Designing a nanobody against a DUF6626 family protein

The site on this target, a DUF6626 family protein from Rhodobacterales, poses a mixed chemical problem. Its helices and loops present oily and aromatic side chains beside charged ones, so a binder must cover the former without leaving the latter buried and unpaired. All structures and outcomes here are model predictions, and experiments might show something different.

Target sequence: MTLLQKTADKLIEHGLTENYRDFSRRYCKRTENYYYRQAYHNRDFSTGALLNCIVTIRRANSHYDRFATIFETEIDELGKLEMELSTELGSGPIDFRPAA

Starting nanobody: QVQLQESGGGLVQPGGSLRLSCAASGSLSGYNFVGWYRQAPGKQREPVAISRRNLPPRYAEPVKGRFTISRDNAQNKVYLQMNSLKPEDTAVYYCWLLDQYYFGDSWGQGTQVTVSS

Modelled complex:
């Protein structure tokens, strides 16, 4: 399972995006067919789409502090997703992560 | 920018019911999160009920089983049915939505609900 598919499925499961077309537009900042095009070619995130998705998840999570009593599960899942995606970004062909 | 206008507030006896309505100036179909907050005198504004597209709504614990949120995307309206009202439900009720791209949120002007004998 690609990280693209895992991310889209988790966001849909928790109501953070409506469907794969919405995910492509809102999170990846691509055309609505981006997810299906990548899936058809057995491709994962492009670097640009991955970065856009991380930024969007981080922004969405910044509002969930107001929802903490209602959306604790979603806050936790977004944090886990952001961490996983950020790790993937740092593991690309050119590693730009700061030295630990 | 979508503008929100609440209506349906008023004075009601304990145990009574009210139905709040929120009219949006534009389409709600692109918004995943639309709902209701409330603010009692001297307290912080708090979430009451939040509608999610294609998932069950979420409710604050004090209102579970008594309040029901519904969304009519065709008419760009959000409703809050409030049953078995208690004096503790007395507050200004605000319609709310979270921006499609999570840059911020939008609020209505509020409608007063007063539950008193």
């Amino acid at each position: 399972m690609t990280l693209l598919q895992k991310t889209a499925d988790k966001l849909i499961e928790h109501g953070l995006t409506e469907n794969y077309r919405d995910f492509s537009r809102r999170y990846c900042k691509r055309t609505e067919n981006y997810y299906y095009r990548q899936a058809y070619h057995n491709r994962d995130f492009s670097t640009g789409a991955l970065l856009n998705c991380i930024v969007t998840i981080r922004r969405a999570n910044s509002h969930y502090d107001r929802f903490a009593t209602i959306f604790e599960t979603e806050i936790d899942e977004l944090g886990k997703l952001e961490m996983e995606l950020s790790t993937e970004l740092g593991s690309g062909p050119i590693d730009f992560r700061p030295a630990a | 920018q979508v503008q929100l206008q609440e209506s349906g507030g008023g004075l009601v006896q304990p145990g009574g019911s009210l139905r709040l309505s929120c009219a949006a100036s534009g389409s709600l179909s692109g918004y995943n999160f639309v709902g209701w907050y409330r603010q009692a005198p001297g307290k912080q504004r708090e979430p009451v009920a939040i509608s999610r597209r294609n998932l069950p709504p979420r409710y604050a614990e004090p209102v579970k089983g008594r309040f029901t949120i519904s969304r009519d995307n065709a008419q760009n309206k959000v409703y809050l049915q409030m049953n078995s009202l208690k004096p503790e439900d007395t507050a200004v009720y605000y319609c709310w939505l979270l921006d499609q791209y999570y840059f911020g949120d939008s609020w209505g002007q509020g409608t007063q609900v007063t539950v008193s004998s």

Residues are numbered sequentially along each chain, not by an antibody scheme. Every substitution is in the nanobody, whose binding loops are CDR1, CDR2 and CDR3. Each design is built on and compared with the current lead, initially the starting nanobody.

Design 1. What follows from changing aspartate 105 to threonine in CDR3? Prediction: The design comes out ahead and becomes the current lead. Asp105 forms a salt bridge with target Arg66, whereas Thr105 only grazes target His63. Binder Ile50 gains contact with target Ile70, and binder Trp96 with target Phe71, while contacts elsewhere lapse, including binder Gly30's backbone hydrogen bond to target Arg26. The added hydrophobic contact may outweigh the lost charge pair.

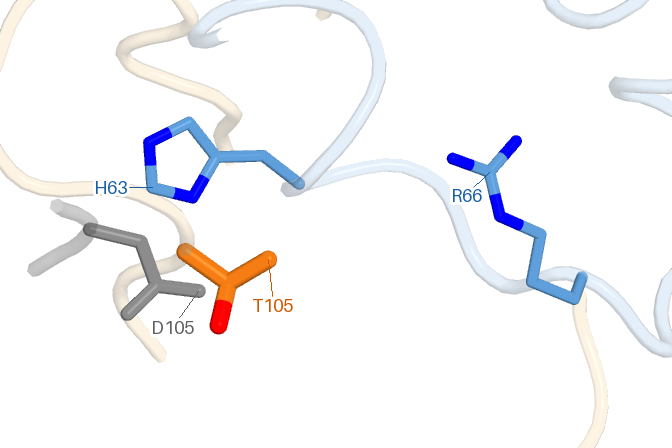
Aspartate 105 to threonine near target His63 and Arg66, with the old side chain gray, the new one orange and target residues blue. In every panel, a dashed line is a polar contact in that particular model; the description keeps to bonds found in a majority of the models.

Design 2. How does the lead respond to leucine 55 to threonine in CDR2 with glutamine 100 to tryptophan in CDR3? Prediction: The pair is very harmful, and the model cannot place the nanobody reliably. In the lead, Leu55 rests against target His14, and Gln100 hydrogen-bonds to target Tyr27, Tyr64 and the Leu16 backbone. A bulky indole probably cannot reproduce that polar network, though either substitution could be responsible.

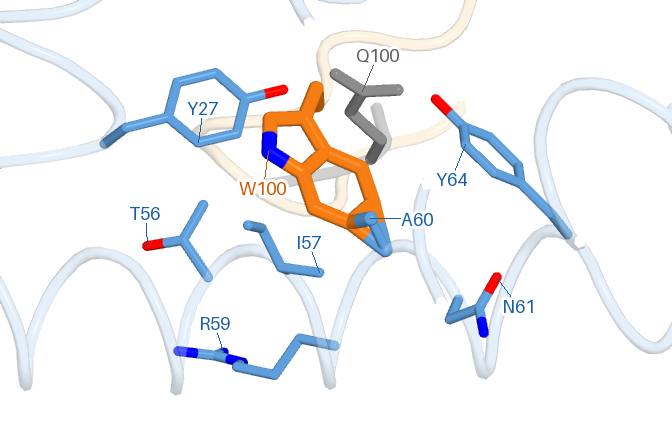
Glutamine 100 to tryptophan, with target residues including Tyr27, Ala60 and Tyr64.

Design 3. What does asparagine 32 to leucine do in CDR1? Prediction: It falls behind, with an uncertain binding position. Asn32 lies against target Gly15 and hydrogen-bonds to the backbone of target Leu16. Leucine is similar in size but has no side-chain amide, so losing that bond may matter in this lead.

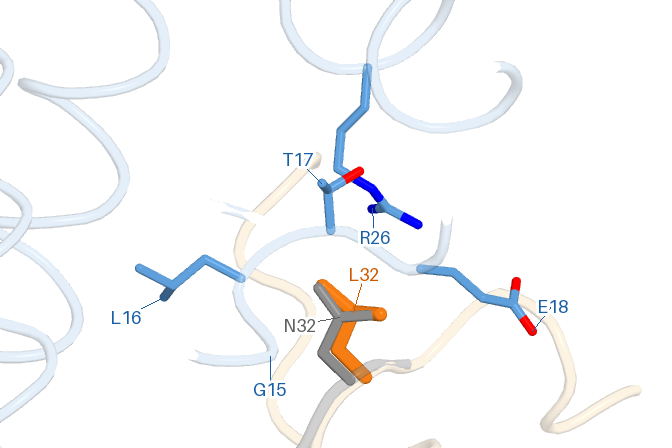
Asparagine 32 to leucine beside target Gly15, Leu16, Thr17 and Glu18.

Design 4. What happens on combining phenylalanine 33 to tyrosine (CDR1), leucine 55 to isoleucine and tyrosine 59 to asparagine (CDR2), and tyrosine 101 to histidine (CDR3)? Prediction: The set comes out far behind and yields no dependable complex. The lead's Phe33 contacts target Leu16, Tyr64 and Glu74, and its Tyr101 lies along target Arg26, Tyr27 and Thr56. Leu55 meets target His14, and Tyr59 brushes target Ile70. Making well-placed rings more polar may be costly, but no substitution is isolated.

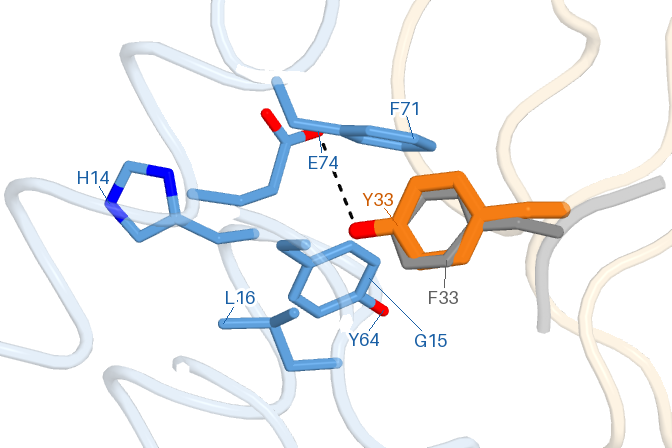
Phenylalanine 33 to tyrosine, with target residues including Leu16, Tyr64 and Phe71.

Design 5. How does CDR3 fare with aspartate 99 to histidine and glutamine 100 to aspartate? Prediction: Much harm results, and the docking is unreliable. Asp99 only skims target His63, while Gln100 hydrogen-bonds to target Leu16, Tyr27 and Tyr64. Aspartate is shorter than glutamine and its charged side chain cannot donate hydrogen bonds, which may break this network. His99 could also contribute.

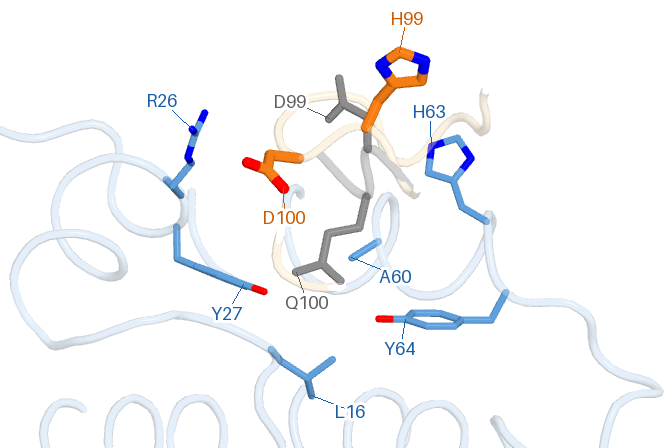
Aspartate 99 to histidine and glutamine 100 to aspartate, laid onto the earlier pose near target Tyr27, His63 and Tyr64.

Design 6. What is the effect of isoleucine 50 to valine with arginine 53 to asparagine, both in CDR2? Prediction: The design ranks behind the lead, with no trustworthy placement. Ile50 touches target Ile70 and Phe71, and Arg53 forms a salt bridge with target Glu18. Valine has less hydrophobic reach and asparagine has no charge, so either loss could explain the result.

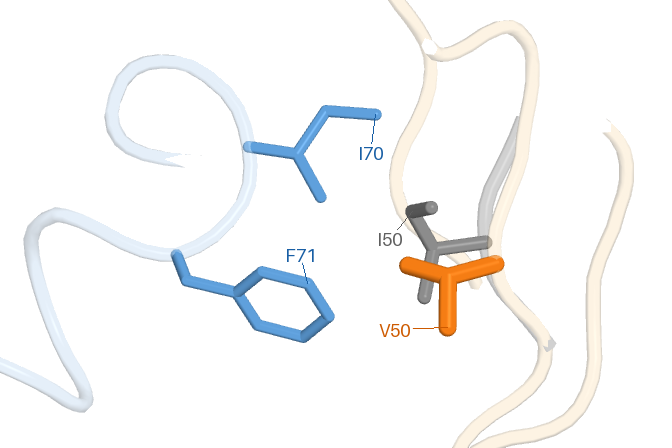
Isoleucine 50 to valine beside target Ile70 and Phe71.

Design 7. Where do arginine 58 to leucine and tyrosine 59 to asparagine, neighbors in CDR2, leave the design? Prediction: It lands far behind, without a settled binding mode. Arg58 rests on target Ile70, hydrogen-bonds to its backbone and pairs with target Glu74. Leucine could supply only the nonpolar contact, perhaps depriving Glu74 of a partner. Tyr59 scarcely reaches the target, but its replacement cannot be cleared of blame.

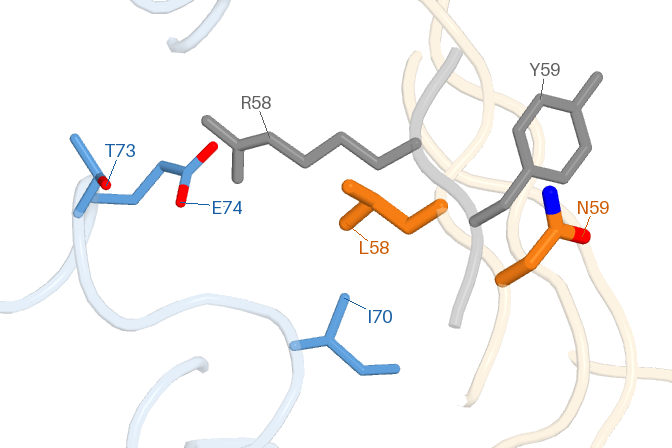
Arginine 58 to leucine and tyrosine 59 to asparagine near target Ile70, Thr73 and Glu74.

Design 8. What comes of glycine 104 to glutamate in CDR3? Prediction: The substitution is strongly harmful, leaving the nanobody's position in doubt. Gly104 makes only glancing contact with target His63, so contacts explain little. Glycine permits backbone angles that other residues resist, and this version of the loop may rely on that freedom.

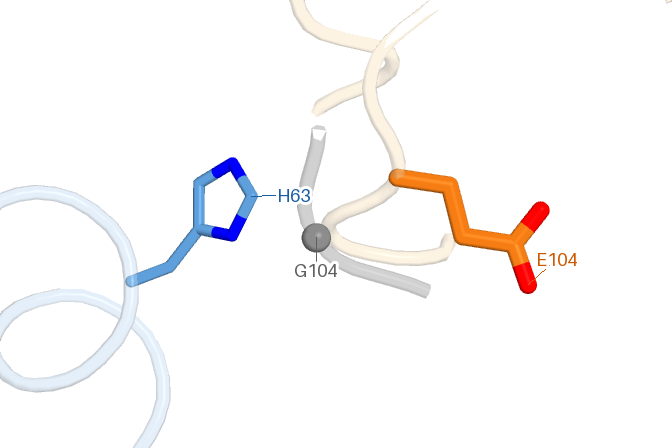
Glycine 104 to glutamate near target His63.

Design 9. What results from asparagine 32 to leucine in CDR1 together with leucine 98 to proline, tyrosine 101 to tryptophan and glycine 104 to glutamate in CDR3? Prediction: The combination comes out far ahead, and all four substitutions pass into the new current lead. Leu32 lies against target Leu16 and Thr17, giving up asparagine's hydrogen bond. Pro98 touches target His63 and Phe71, where leucine met His63 and Tyr64. Trp101 keeps target Arg26 and Tyr27 but loses Thr56 and the bond to Leu16. Glu104 remains marginal, while binder Asp99 gains a backbone hydrogen bond to target His63. Leu32 and Glu104 are each harmful alone, so context matters. Proline may set a loop shape that accommodates them, though its role is not isolated.

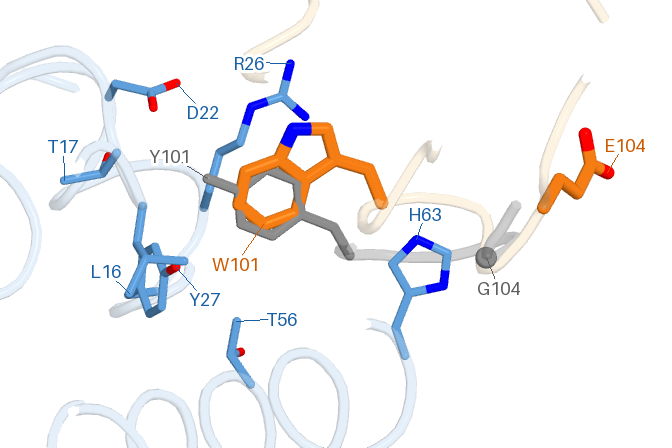
Tyrosine 101 to tryptophan and glycine 104 to glutamate, with target residues including Arg26, Tyr27 and His63.

Design 10. How does leucine 32 to phenylalanine in CDR1 compare? Prediction: It trails by a wide margin. The ring keeps leucine's contacts with target Leu16 and Thr17 and adds target Gly15 and Glu18. The contacts alone do not explain the setback, although a large, rigid side chain may fit awkwardly against this target loop.

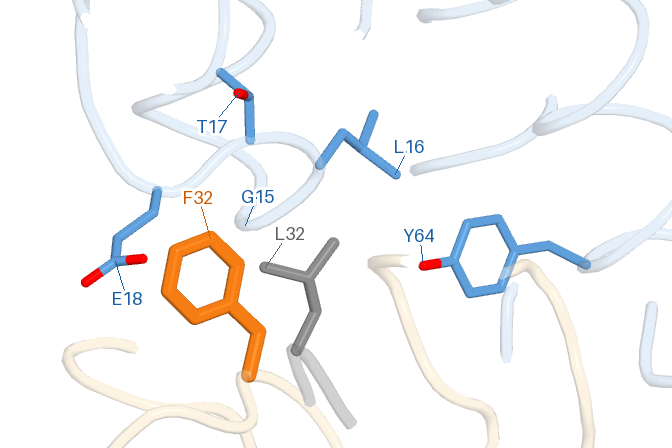
Leucine 32 to phenylalanine beside target Gly15, Leu16, Thr17 and Glu18.

Design 11. What about phenylalanine 33 to tyrosine in CDR1, with proline 98 to glutamine, phenylalanine 103 to asparagine and threonine 105 to arginine in CDR3? Prediction: Together they are harmful, and the nanobody shifts on the target. Tyr33 gains a hydrogen bond to target Tyr64 but loses Leu16. Gln98 and Asn103 merely graze target His63, whereas Pro98 and Phe103 rest against it and also reach target Phe71 and Arg59, respectively. Arg105 gives up threonine's contact with target Phe67. Polar replacements seem collectively to erode the close fit.

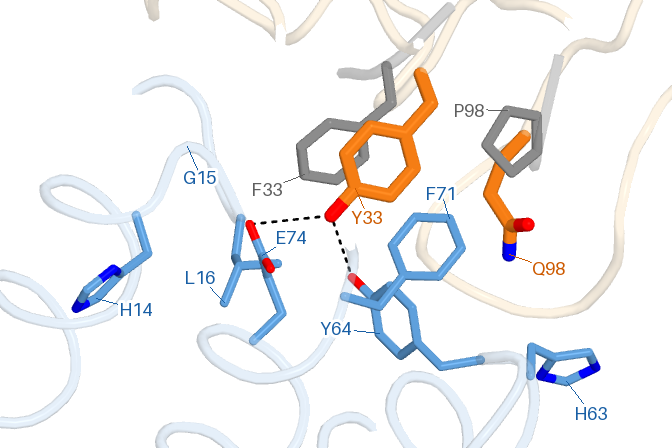
Phenylalanine 33 to tyrosine and proline 98 to glutamine, with target residues including His63, Tyr64 and Phe71.

Design 12. What is expected of arginine 53 to glutamine and asparagine 54 to valine in CDR2, plus phenylalanine 103 to alanine and glutamate 104 to aspartate in CDR3? Prediction: The design drops far behind. Gln53 still touches target Glu18 but forms no salt bridge. Ala103 loses the ring's contacts with target Arg59 and His63. Val54 and Asp104 make no lasting contact, though their predecessors make little. The missing charge pair and ring are plausible causes that cannot be separated here.

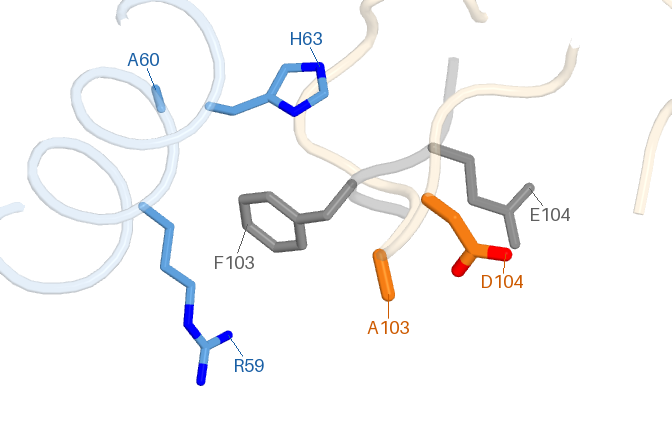
Phenylalanine 103 to alanine and glutamate 104 to aspartate near target Arg59, Ala60 and His63.

Design 13. How do phenylalanine 33 to histidine (CDR1), leucine 55 to glycine (CDR2), and glutamine 100 to phenylalanine and tryptophan 101 to tyrosine (CDR3) perform together? Prediction: They do considerable harm, and no credible complex emerges. Histidine is more polar than Phe33, which sits among target Leu16, Tyr64 and Phe71. Glycine removes the side chain touching target His14, and phenylalanine cannot make Gln100's hydrogen bonds to target Tyr27 and Tyr64. Tyr101 offers target Arg26 and Tyr27 a smaller ring. Individual effects remain unknown.

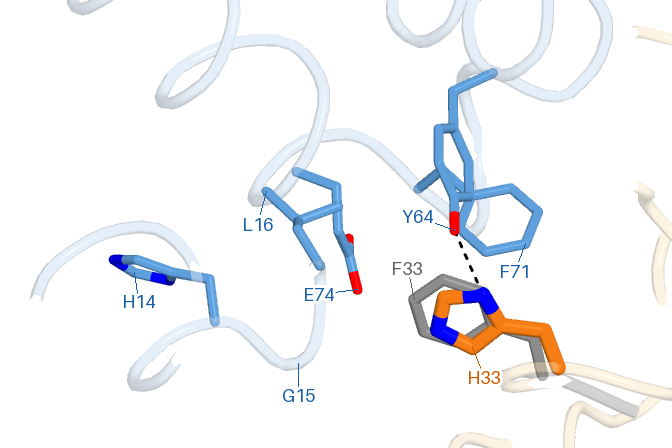
Phenylalanine 33 to histidine, with target residues including Leu16, Tyr64 and Phe71.

Design 14. What does aspartate 99 to leucine bring to CDR3? Prediction: It puts the design well behind. Leu99 gains contact with target Tyr64, but the backbone hydrogen bond to target His63 disappears. Binder Pro47 also loses target Thr69, and binder Trp96 loses target Ile70. Since leucine has the same backbone atoms, aspartate probably helps by holding the loop in position.

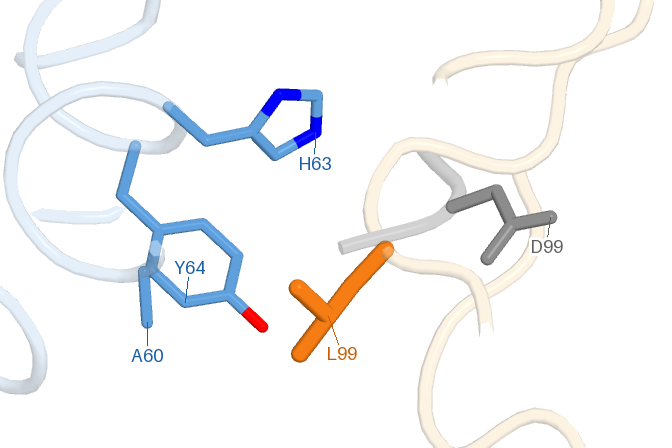
Aspartate 99 to leucine near target Ala60, His63 and Tyr64.

Design 15. What happens with leucine 32 to arginine in CDR1? Prediction: The change is highly harmful. Arg32 retains contact with target Leu16 and Thr17 and adds hydrogen bonds to the backbone of target Gly15 and Leu16. However, its neighbor Phe33 loses target Leu16, and binder Trp96 loses target Ile70. As with phenylalanine, a larger side chain here may disturb the fit despite its extra contacts.

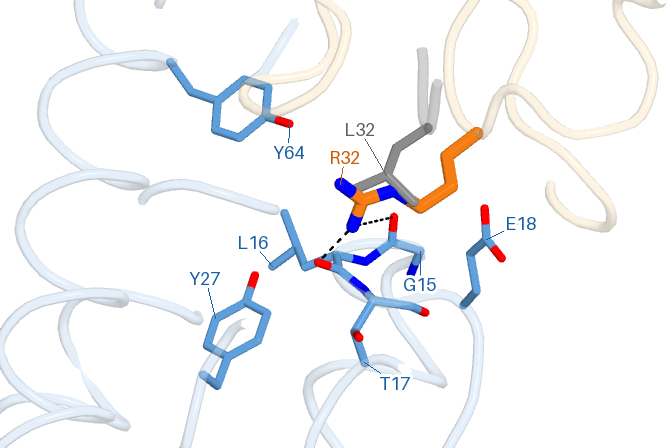
Leucine 32 to arginine, with target residues including Gly15, Leu16 and Thr17.

Design 16. What is the outcome of arginine 58 to histidine in CDR2 with tryptophan 101 to tyrosine in CDR3? Prediction: The pair moves far ahead, and both substitutions enter the current lead. His58 stays against target Ile70, without arginine's bond to its backbone, and trades the salt bridge with target Glu74 for a hydrogen bond and close contact. Tyr101 keeps target Arg26 but loses Tyr27. Binder Pro98 gains target Phe67, and binder Gln100 gains a backbone hydrogen bond to target Arg26. A compact polar ring may suit position 58, but the credit belongs to the pair.

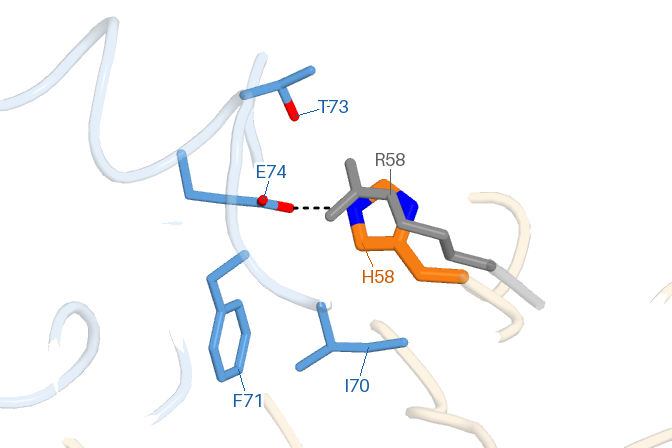
Arginine 58 to histidine near target Ile70, Phe71, Thr73 and Glu74.

Design 17. What follows from phenylalanine 33 to threonine (CDR1), arginine 53 to glutamate (CDR2), and tryptophan 96 to tyrosine and tyrosine 101 to alanine (CDR3)? Prediction: The design falls far behind and cannot be docked with confidence. It removes the rings at 33, against target Leu16, Tyr64 and Phe71, and at 101, against target Arg26. It also shrinks the ring covering target Phe67 and Phe71 and swaps target Glu18's positive partner for a like charge. Any of these could contribute.

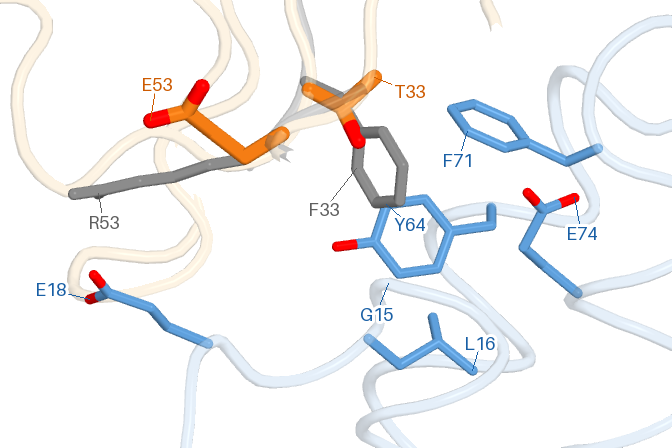
Phenylalanine 33 to threonine and arginine 53 to glutamate, laid onto the earlier pose near target Leu16, Glu18, Tyr64 and Phe71.

The best overall is design 16, which comes out far ahead of the start in the prediction and has a confidently modelled interface. It differs from the start at Leu32, His58, Pro98, Glu104 and Thr105.

Final nanobody: QVQLQESGGGLVQPGGSLRLSCAASGSLSGYLFVGWYRQAPGKQREPVAISRRNLPPHYAEPVKGRFTISRDNAQNKVYLQMNSLKPEDTAVYYCWLPDQYYFETSWGQGTQVTVSS

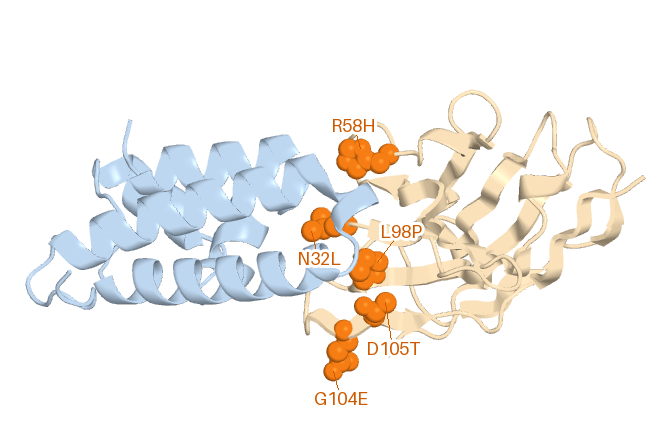
The whole final complex, with the target pale blue, the binder pale orange and side chains that differ from the start as orange spheres.

The predictions favor a largely nonpolar cover for target Tyr64, Phe67, Ile70 and Phe71, supplied chiefly by binder Phe33, Ile50, Trp96 and Pro98, with framework Tyr37, Pro47 and Trp107 alongside. They also favor aromatic rings at binder 101, against target Arg26, and 103, against target Arg59 and His63. The target's acids are best met by polar partners: binder Arg53 for Glu18, and binder Arg52 and His58 for Glu74. In CDR3, Asp99 and Gln100 provide backbone hydrogen bonds to target His63 and Arg26, and threonine is preferred to aspartate at 105.

The clearest things to avoid are phenylalanine or arginine at binder 32 and leucine at 99. Designs that make position 33 more polar, remove the positive charge at 53 or replace Gln100 also fall behind, though always with other substitutions present. Leu32 and Glu104 are favored only as part of the combination that brings in Pro98, so they should not be assumed to help alone.